The target was mouse RNA-binding protein 12B-A (Rbm12b1).

Target sequence: FYVHLKNLSLNTNKRDLRNLFRDTDLTNDQIKFVYKDERRTRYAFVMFKNQKDYNTALGLHKTVLQYRPVLIDPVSR

Starting antibody Fv, with heavy (HC) and light (LC) chains each numbered sequentially: VH: QVQLVQSGAEVKKPGASVKVSCKGSGYTFTDYYMHWVRQAPGQRLEWIGEINPYSGDTKYNQKFKGRVTLTVDISASTAYMELSSLRSEDTAVYYCARDDGYYDAFDIWGQGTLVTVSS VL: DVVMTQSPLSLPVTPGEPASISCRSSQSLVYSEGYTYLSWYLQKPGQSPQLLIYKVSNRDSGVPDRFSGSGSGTDFTLKISRVEAEDVGVYYCMQGTHWPYTFGQGTKVEIK

Predicted complex (target, then binder):
Amino acid sequence: FYVHLKNLSLNTNKRDLRNLFRDTDLTNDQIKFVYKDERRTRYAFVMFKNQKDYNTALGLHKTVLQYRPVLIDPVSR
Amino acid sequence: QVQLVQSGAEVKKPGASVKVSCKGSGYTFTDYYMHWVRQAPGQRLEWIGEINPYSGDTKYNQKFKGRVTLTVDISASTAYMELSSLRSEDTAVYYCARDDGYYDAFDIWGQGTLVTVSS
Amino acid sequence: DVVMTQSPLSLPVTPGEPASISCRSSQSLVYSEGYTYLSWYLQKPGQSPQLLIYKVSNRDSGVPDRFSGSGSGTDFTLKISRVEAEDVGVYYCMQGTHWPYTFGQGTKVEIK
């Protein structure tokens, strides 16, 4: 179960994302920041191990993190 | 009122170095990439490089590699571009420009700094 | 480096009439995730460049809706539906898909 995170602060780290998704069972290896030619973008992918956590994550769409509303979209994979 | 304010004009001799500053205000300095772009008289804009102010990571146009150094002072919300081994063809207006990082475009530009290299 | 070619290089326009500027890249500007990093800037006389359009067709905040961008792949167009006196200056396209970022030659728009 994958979600696509958009509009992240460039300062966002994996600890910040674990705190955002604190009601799920999320570890660092489930988080992949997107790079364009080795430069950080505002995108990330997060994998959830079960439907409950995935639905919880989608429910956080537009939550403000570091002054930016995080956009959370489902990924078909 | 987001703005980038650059240091004043410089006159240098060939072989010298120049360091231009760019102070950001009205936004979270570390949340945006900072780019440097120059414009020689009558010429098109030319990208020099970028820096991530949070990490210090840089990317340089290979044309300037070895002569340009980009740095930041986070506590002063200020970016710096240093260009060494100056030549007369380095005479240009140097701009800093903020990159949104979401849309890869330069949404705020500094006022420009004229660097003149003459013997 | 990706070469950006603008046409025309000089564009005299009567106020109230439309203007159209072409920008062509030597390589596709579509990045691997499908986005096209083509932007447009206006440099008014004596000023720094200012952003008009990002990602081909999106206006920056505060840019009038008389400005529109279109295109795909290697061919891009900036249109001004009704030119106003404040629109004079040099227009540049820029690509941000490939390192290094590169600009077009500029198109000087002037009132005639």

Every structure and binding outcome here was computed rather than measured.

## Design 1: HC 100 and 101

HC D100->E with HC G101->D left the predicted hold on the target about as it was, so the starting antibody remained the baseline. The HC D100 backbone had hydrogen-bonded to target R42, while HC G101 grazed target T41 and R42. The variant could not be placed reliably, leaving its contacts unknown.

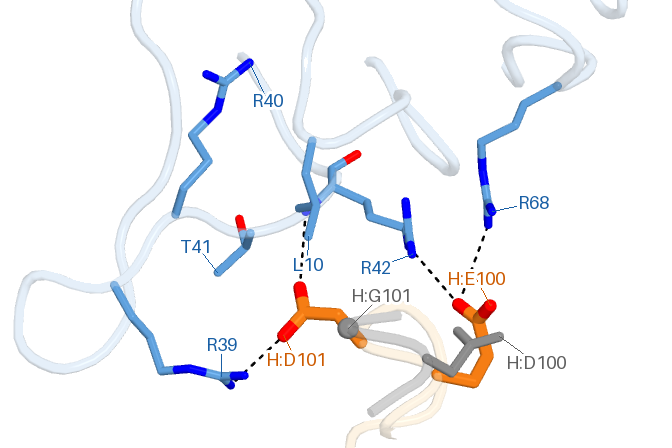
HC D100->E and G101->D near target T41, R42 and R68, with old side chains gray, new ones orange and target residues blue. Dashes in these pictures mark polar contacts in a single prediction; some don't hold up in repeat predictions, and the text doesn't count them.

## Design 2: LC 97

With LC T97->L, predicted affinity held steady, and the baseline stayed. Like threonine, the greasier leucine only brushed target K36 and D37, apparently finding little surface to cover. Contacts gained and lost elsewhere brought no net benefit.

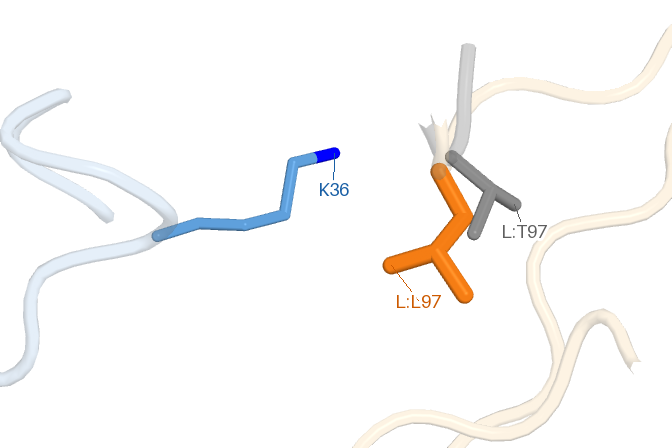
LC T97->L beside target K36.

## Design 3: HC 100 and LC 39

After HC D100->E and LC S39->N, the complex was expected to form slightly less readily, and the pair was dropped. LC S39 had no stable target contact, and HC D100 bonded to target R42 through its backbone. The new structure was too uncertain to explain the dip.

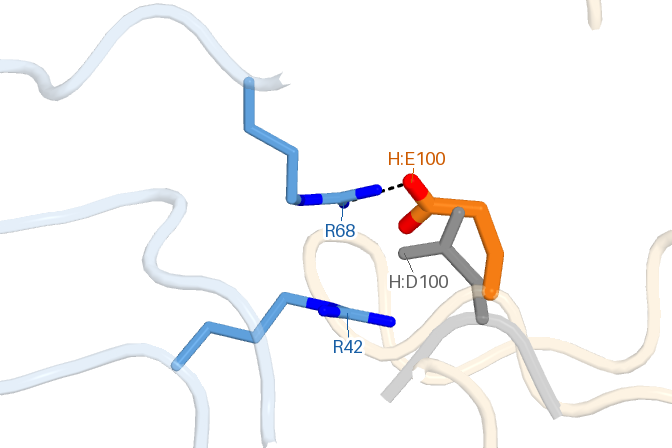
HC D100->E with target R42 and R68.

## Design 4: HC 100 and LC 35

HC D100->E with LC Y35->N was a slight predicted improvement and became the baseline. Glutamate, one carbon longer than aspartate, kept the backbone hydrogen bond to target R42 and reached target R68 to form a salt bridge. At LC 35, asparagine gave up tyrosine's faint contact with target Y43. Either replacement could have supplied the gain.

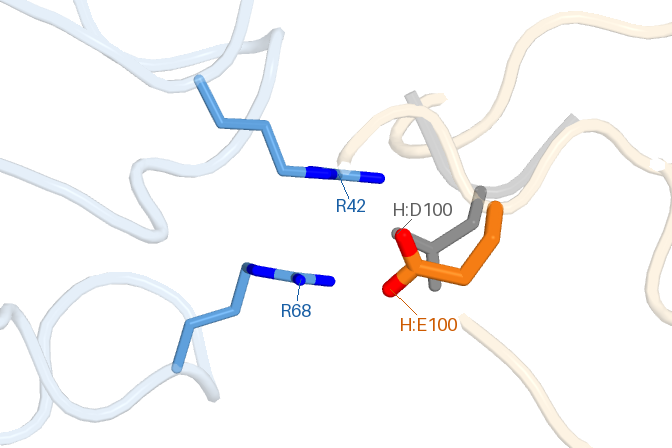
HC D100->E alongside target R42 and R68.

## Design 5: HC 104 and LC 35

The variant carrying HC D104->N and LC N35->Y had a far looser modelled grip and was discarded. HC D104 had formed salt bridges with target K36 and R39, which neutral asparagine cannot do, whereas LC N35 had no lasting contact. The lost charge seemed the likelier cause, although it was not isolated and no dependable structure emerged.

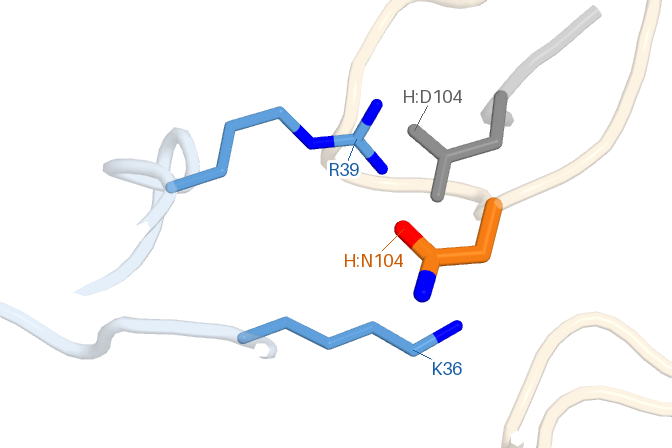
HC D104->N with target K36 and R39.

## Design 6: HC 54 and LC 31

HC Y54->S and LC Y31->W left the predicted hold slightly tighter, and both were carried forward. The small serine surrendered most of tyrosine's contact with target N11. Tryptophan, in CDR-L1, lost a hydrogen bond to the target D37 backbone but lay against target V34 as well as K36. Its broader ring plausibly suited the nonpolar surface of valine and the lysine stalk. LC N35 also gained a hydrogen bond to target Y43.

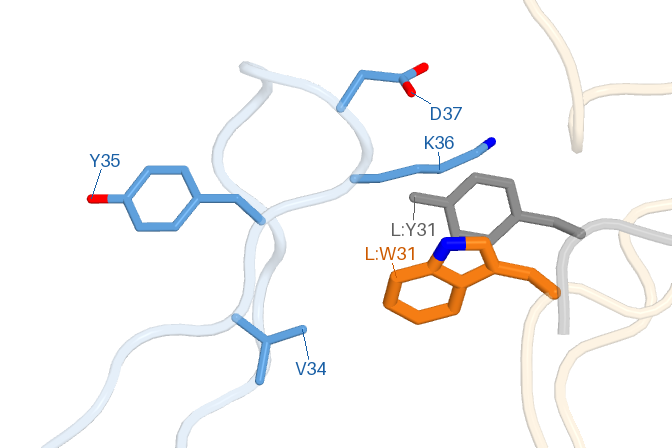
LC Y31->W with target V34, Y35, K36 and D37.

## Design 7: HC 54, LC 31 and LC 35

Through HC S54->Y, LC W31->Y and LC N35->Y, predicted affinity fell, so the baseline stood. The tyrosines rested against target N11, K36 and Y43, respectively, and the bond to the target D37 backbone returned. These apparently did not make up for losing the contact with target V34 and the hydrogen bond to target Y43.

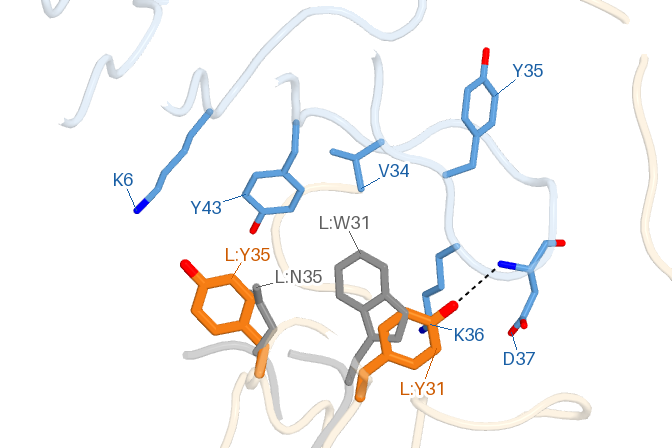
LC W31->Y and N35->Y near target V34, K36, D37 and Y43.

## Design 8: LC 31

With LC W31->Y alone, the modelled complex probably formed less readily, and tryptophan was retained. Tyrosine traded contact with target V34 for the bond to the D37 backbone, while LC N35 lost its bond to target Y43. This suggested that broad packing was worth somewhat more here than tyrosine's hydroxyl.

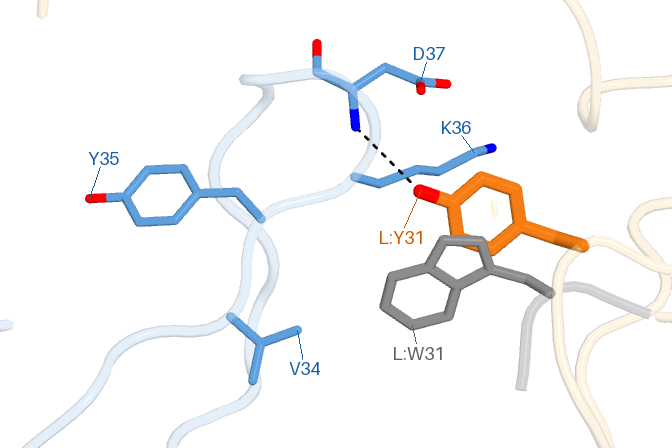
LC W31->Y beside target V34, K36 and D37.

## Design 9: HC 100

HC E100->Q was a wash in the predictions and was not adopted. Glutamine, similar in size but uncharged, lost the salt bridge to target R68 and the backbone bond to target R42, only skimming both residues. The charge therefore seemed dispensable, perhaps because other contacts compensated, such as HC D31 settling against target R68.

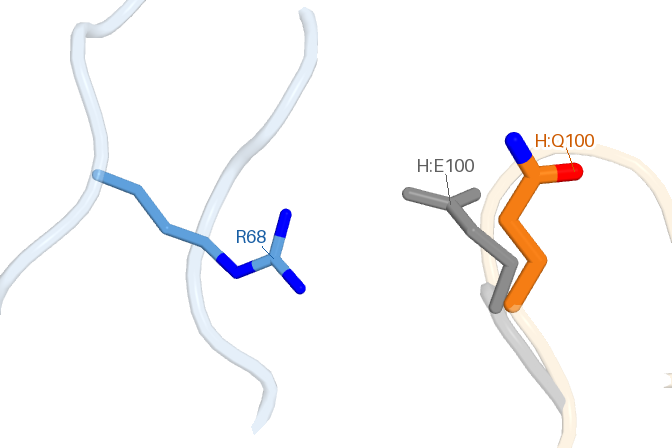
HC E100->Q next to target R68.

## Design 10: HC 57 and LC 34

The variant with HC D57->W and LC G34->D had a tighter predicted grip and became the baseline. HC D57, in CDR-H2, had made no consistent contact, but tryptophan stretched across target E38 and R39, whose long side chains can support a flat ring. LC Y101 also gained a hydrogen bond to target R39. LC 34 stayed off the target, making tryptophan the likelier contributor, though it was not tested alone.

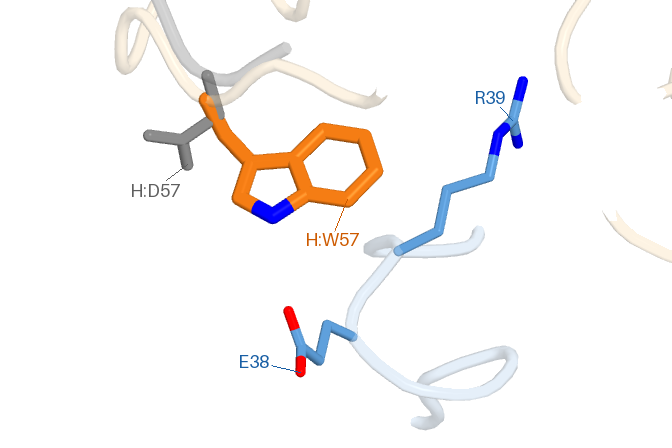
HC D57->W with target E38 and R39.

## Design 11: HC 57, LC 31 and LC 99

HC W57->Y, LC W31->Y and LC W99->Y left the computed hold looser, and none was kept. HC Y57 still covered target E38 and R39, but LC Y31 no longer reached target V34. LC 99 went from resting on target D37 and R39 to merely grazing that loop. The smaller rings may together have covered too little surface.

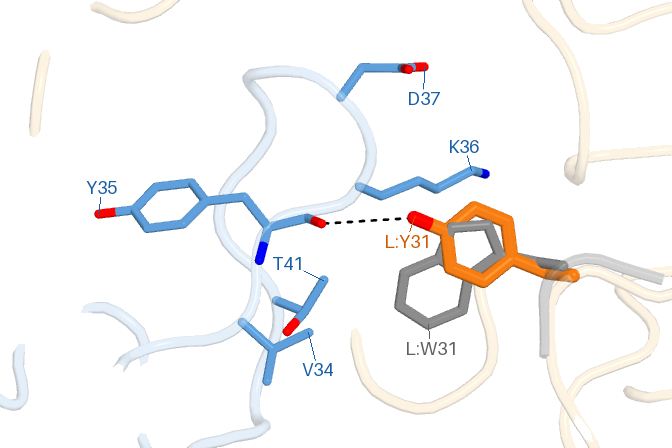
LC W31->Y near target V34, Y35 and K36.

## Design 12: LC 99

With only LC W99->Y, predicted affinity held steady, and the baseline was unchanged. Tyrosine stayed against target D37 but let go of R39, while LC Y101 switched its hydrogen bond from target R39 to K36. This CDR-L3 position seemed to tolerate either ring.

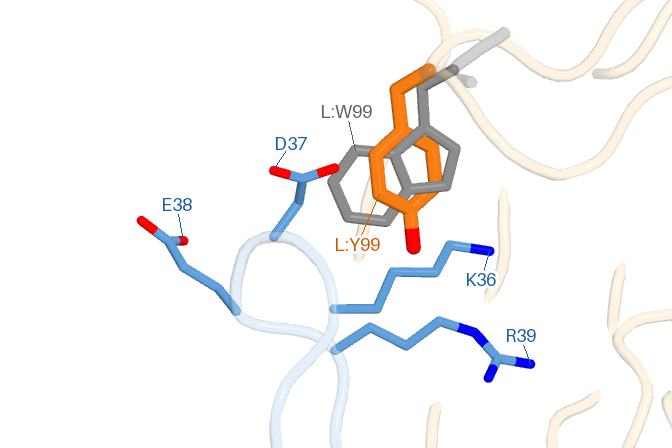
LC W99->Y with target K36, D37, E38 and R39.

## Design 13: LC 60 and 99

Given LC D60->F and LC W99->Y, the complex was expected to form slightly more readily, and both joined the baseline. LC Y99 again kept target D37 and lost R39. Since that replacement alone had been neutral, the gain pointed toward LC F60. Neither aspartate nor phenylalanine there engaged the target, however, so the contacts offered no explanation.

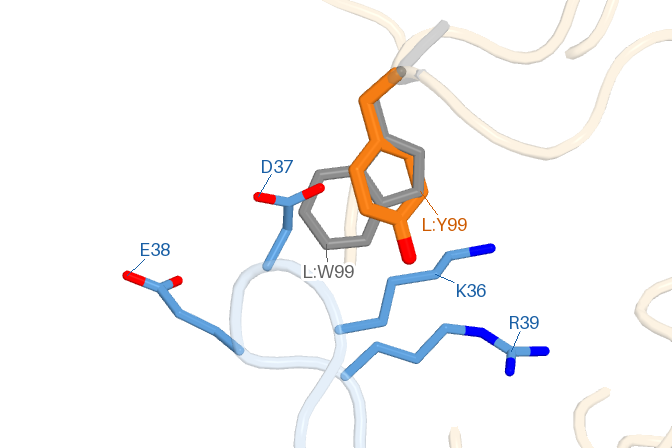
LC W99->Y beside target D37 and R39.

## Design 14: HC 28 and LC 98

HC T28->E with LC H98->R was predicted to be a wash and was set aside. Threonine had lightly touched target N11 and Y67, and glutamate brushed only Y67. LC 98 made no regular contact before or after, so neither new charge found a partner on the target.

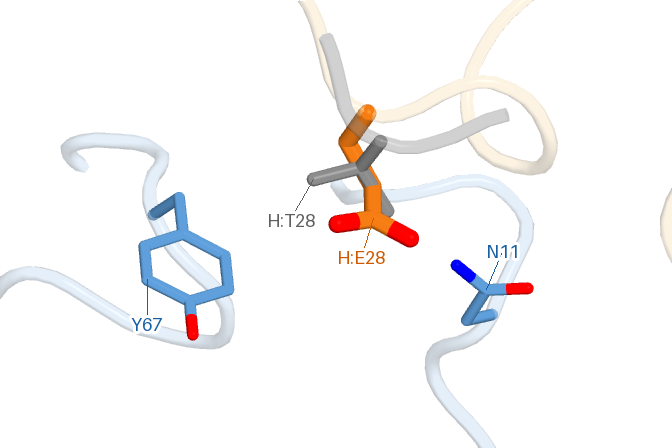
HC T28->E with target N11 and Y67.

## Design 15: LC 31 and 39

With LC W31->Y and LC S39->N, the modelled grip was about as tight as before, and the baseline stayed. Tyrosine again exchanged contact with target V34 for the D37 backbone bond. LC 39 remained away from the target, so any compensation from asparagine was presumably indirect.

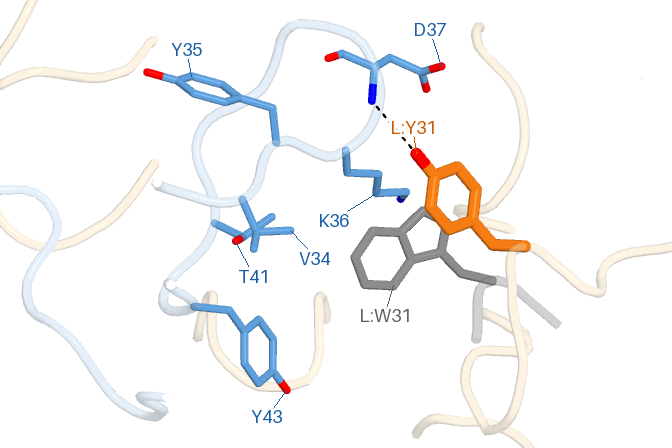
LC W31->Y near target V34, K36 and D37.

## Design 16: LC 31

LC W31->Y by itself probably left the predicted hold looser, and it was rejected. The D37 backbone bond on the target returned, but contact with V34 disappeared. HC Y102 also slipped off target K6, and LC Y99 off target D37. As in design 8, the larger ring seemed to support better packing.

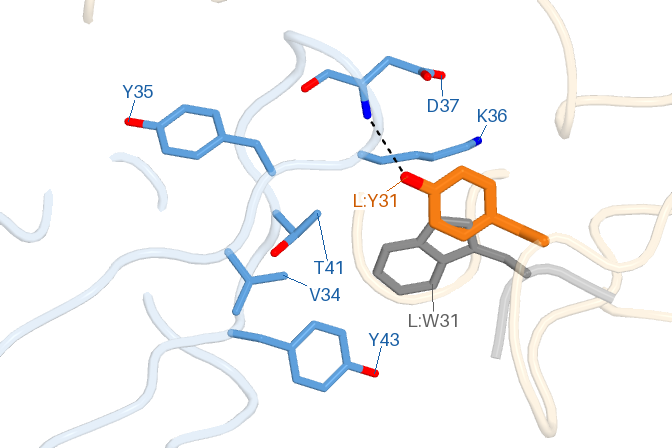
LC W31->Y with target V34, Y35, K36 and D37.

## Design 17: LC 31, 39 and 98

After LC W31->Y, LC S39->N and LC H98->R, predicted affinity held steady, leaving the baseline in place. Tyrosine made its familiar trade of target V34 for D37, and neither LC N39 nor LC R98 engaged the target. New contacts elsewhere, including a salt bridge from HC K59 to target E38, may have offset the lost packing.

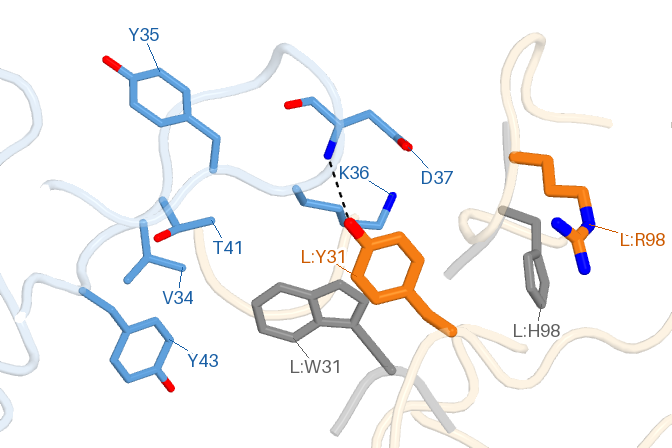
LC W31->Y and H98->R with target V34, K36 and D37.

## What the predictions favored

Design 13 was the best overall, with predicted binding far better than the starting antibody's and an interface modelled with moderate confidence. It carried HC Y54->S, D57->W and D100->E, plus LC Y31->W, G34->D, Y35->N, D60->F and W99->Y.

Its sequence: VH: QVQLVQSGAEVKKPGASVKVSCKGSGYTFTDYYMHWVRQAPGQRLEWIGEINPSSGWTKYNQKFKGRVTLTVDISASTAYMELSSLRSEDTAVYYCARDEGYYDAFDIWGQGTLVTVSS VL: DVVMTQSPLSLPVTPGEPASISCRSSQSLVWSEDNTYLSWYLQKPGQSPQLLIYKVSNRFSGVPDRFSGSGSGTDFTLKISRVEAEDVGVYYCMQGTHYPYTFGQGTKVEIK

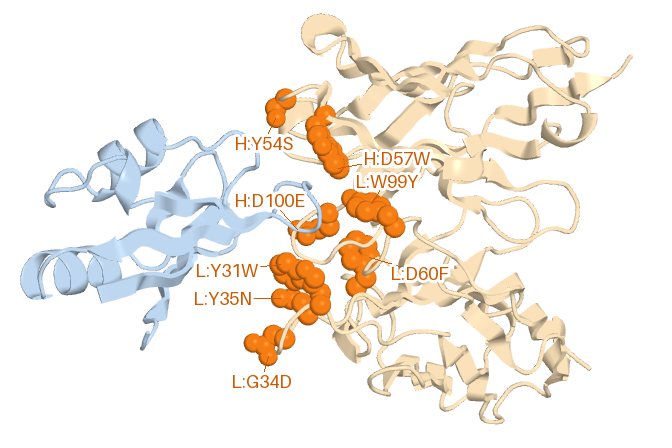
The whole final complex, with the target pale blue, the binder pale orange and side chains that differ from the start as orange spheres.

The predictions favored acidic side chains facing the target's basic residues: HC D31 at target R42 and R68, HC E50 and D99 at target R39, and HC D104 at target K36 and R39. HC 100 accepted either glutamate or glutamine.

Around those charges, they favored broad aromatic rings, notably LC W31 on target V34 and K36 and, though never isolated, HC W57 on target E38 and R39. HC Y33, HC Y102 and LC Y37 supplied further packing but were never varied. LC 99 took tyrosine or tryptophan, and the small, polar LC N35 offered a hydrogen bond to target Y43.

The predictions argued against shrinking several interface tryptophans together and, most likely, against neutralizing HC D104. Tyrosine at LC 31 was probably a loss alone and only broke even alongside LC N39, while unpartnered charges at HC 28 and LC 98 brought no expected gain.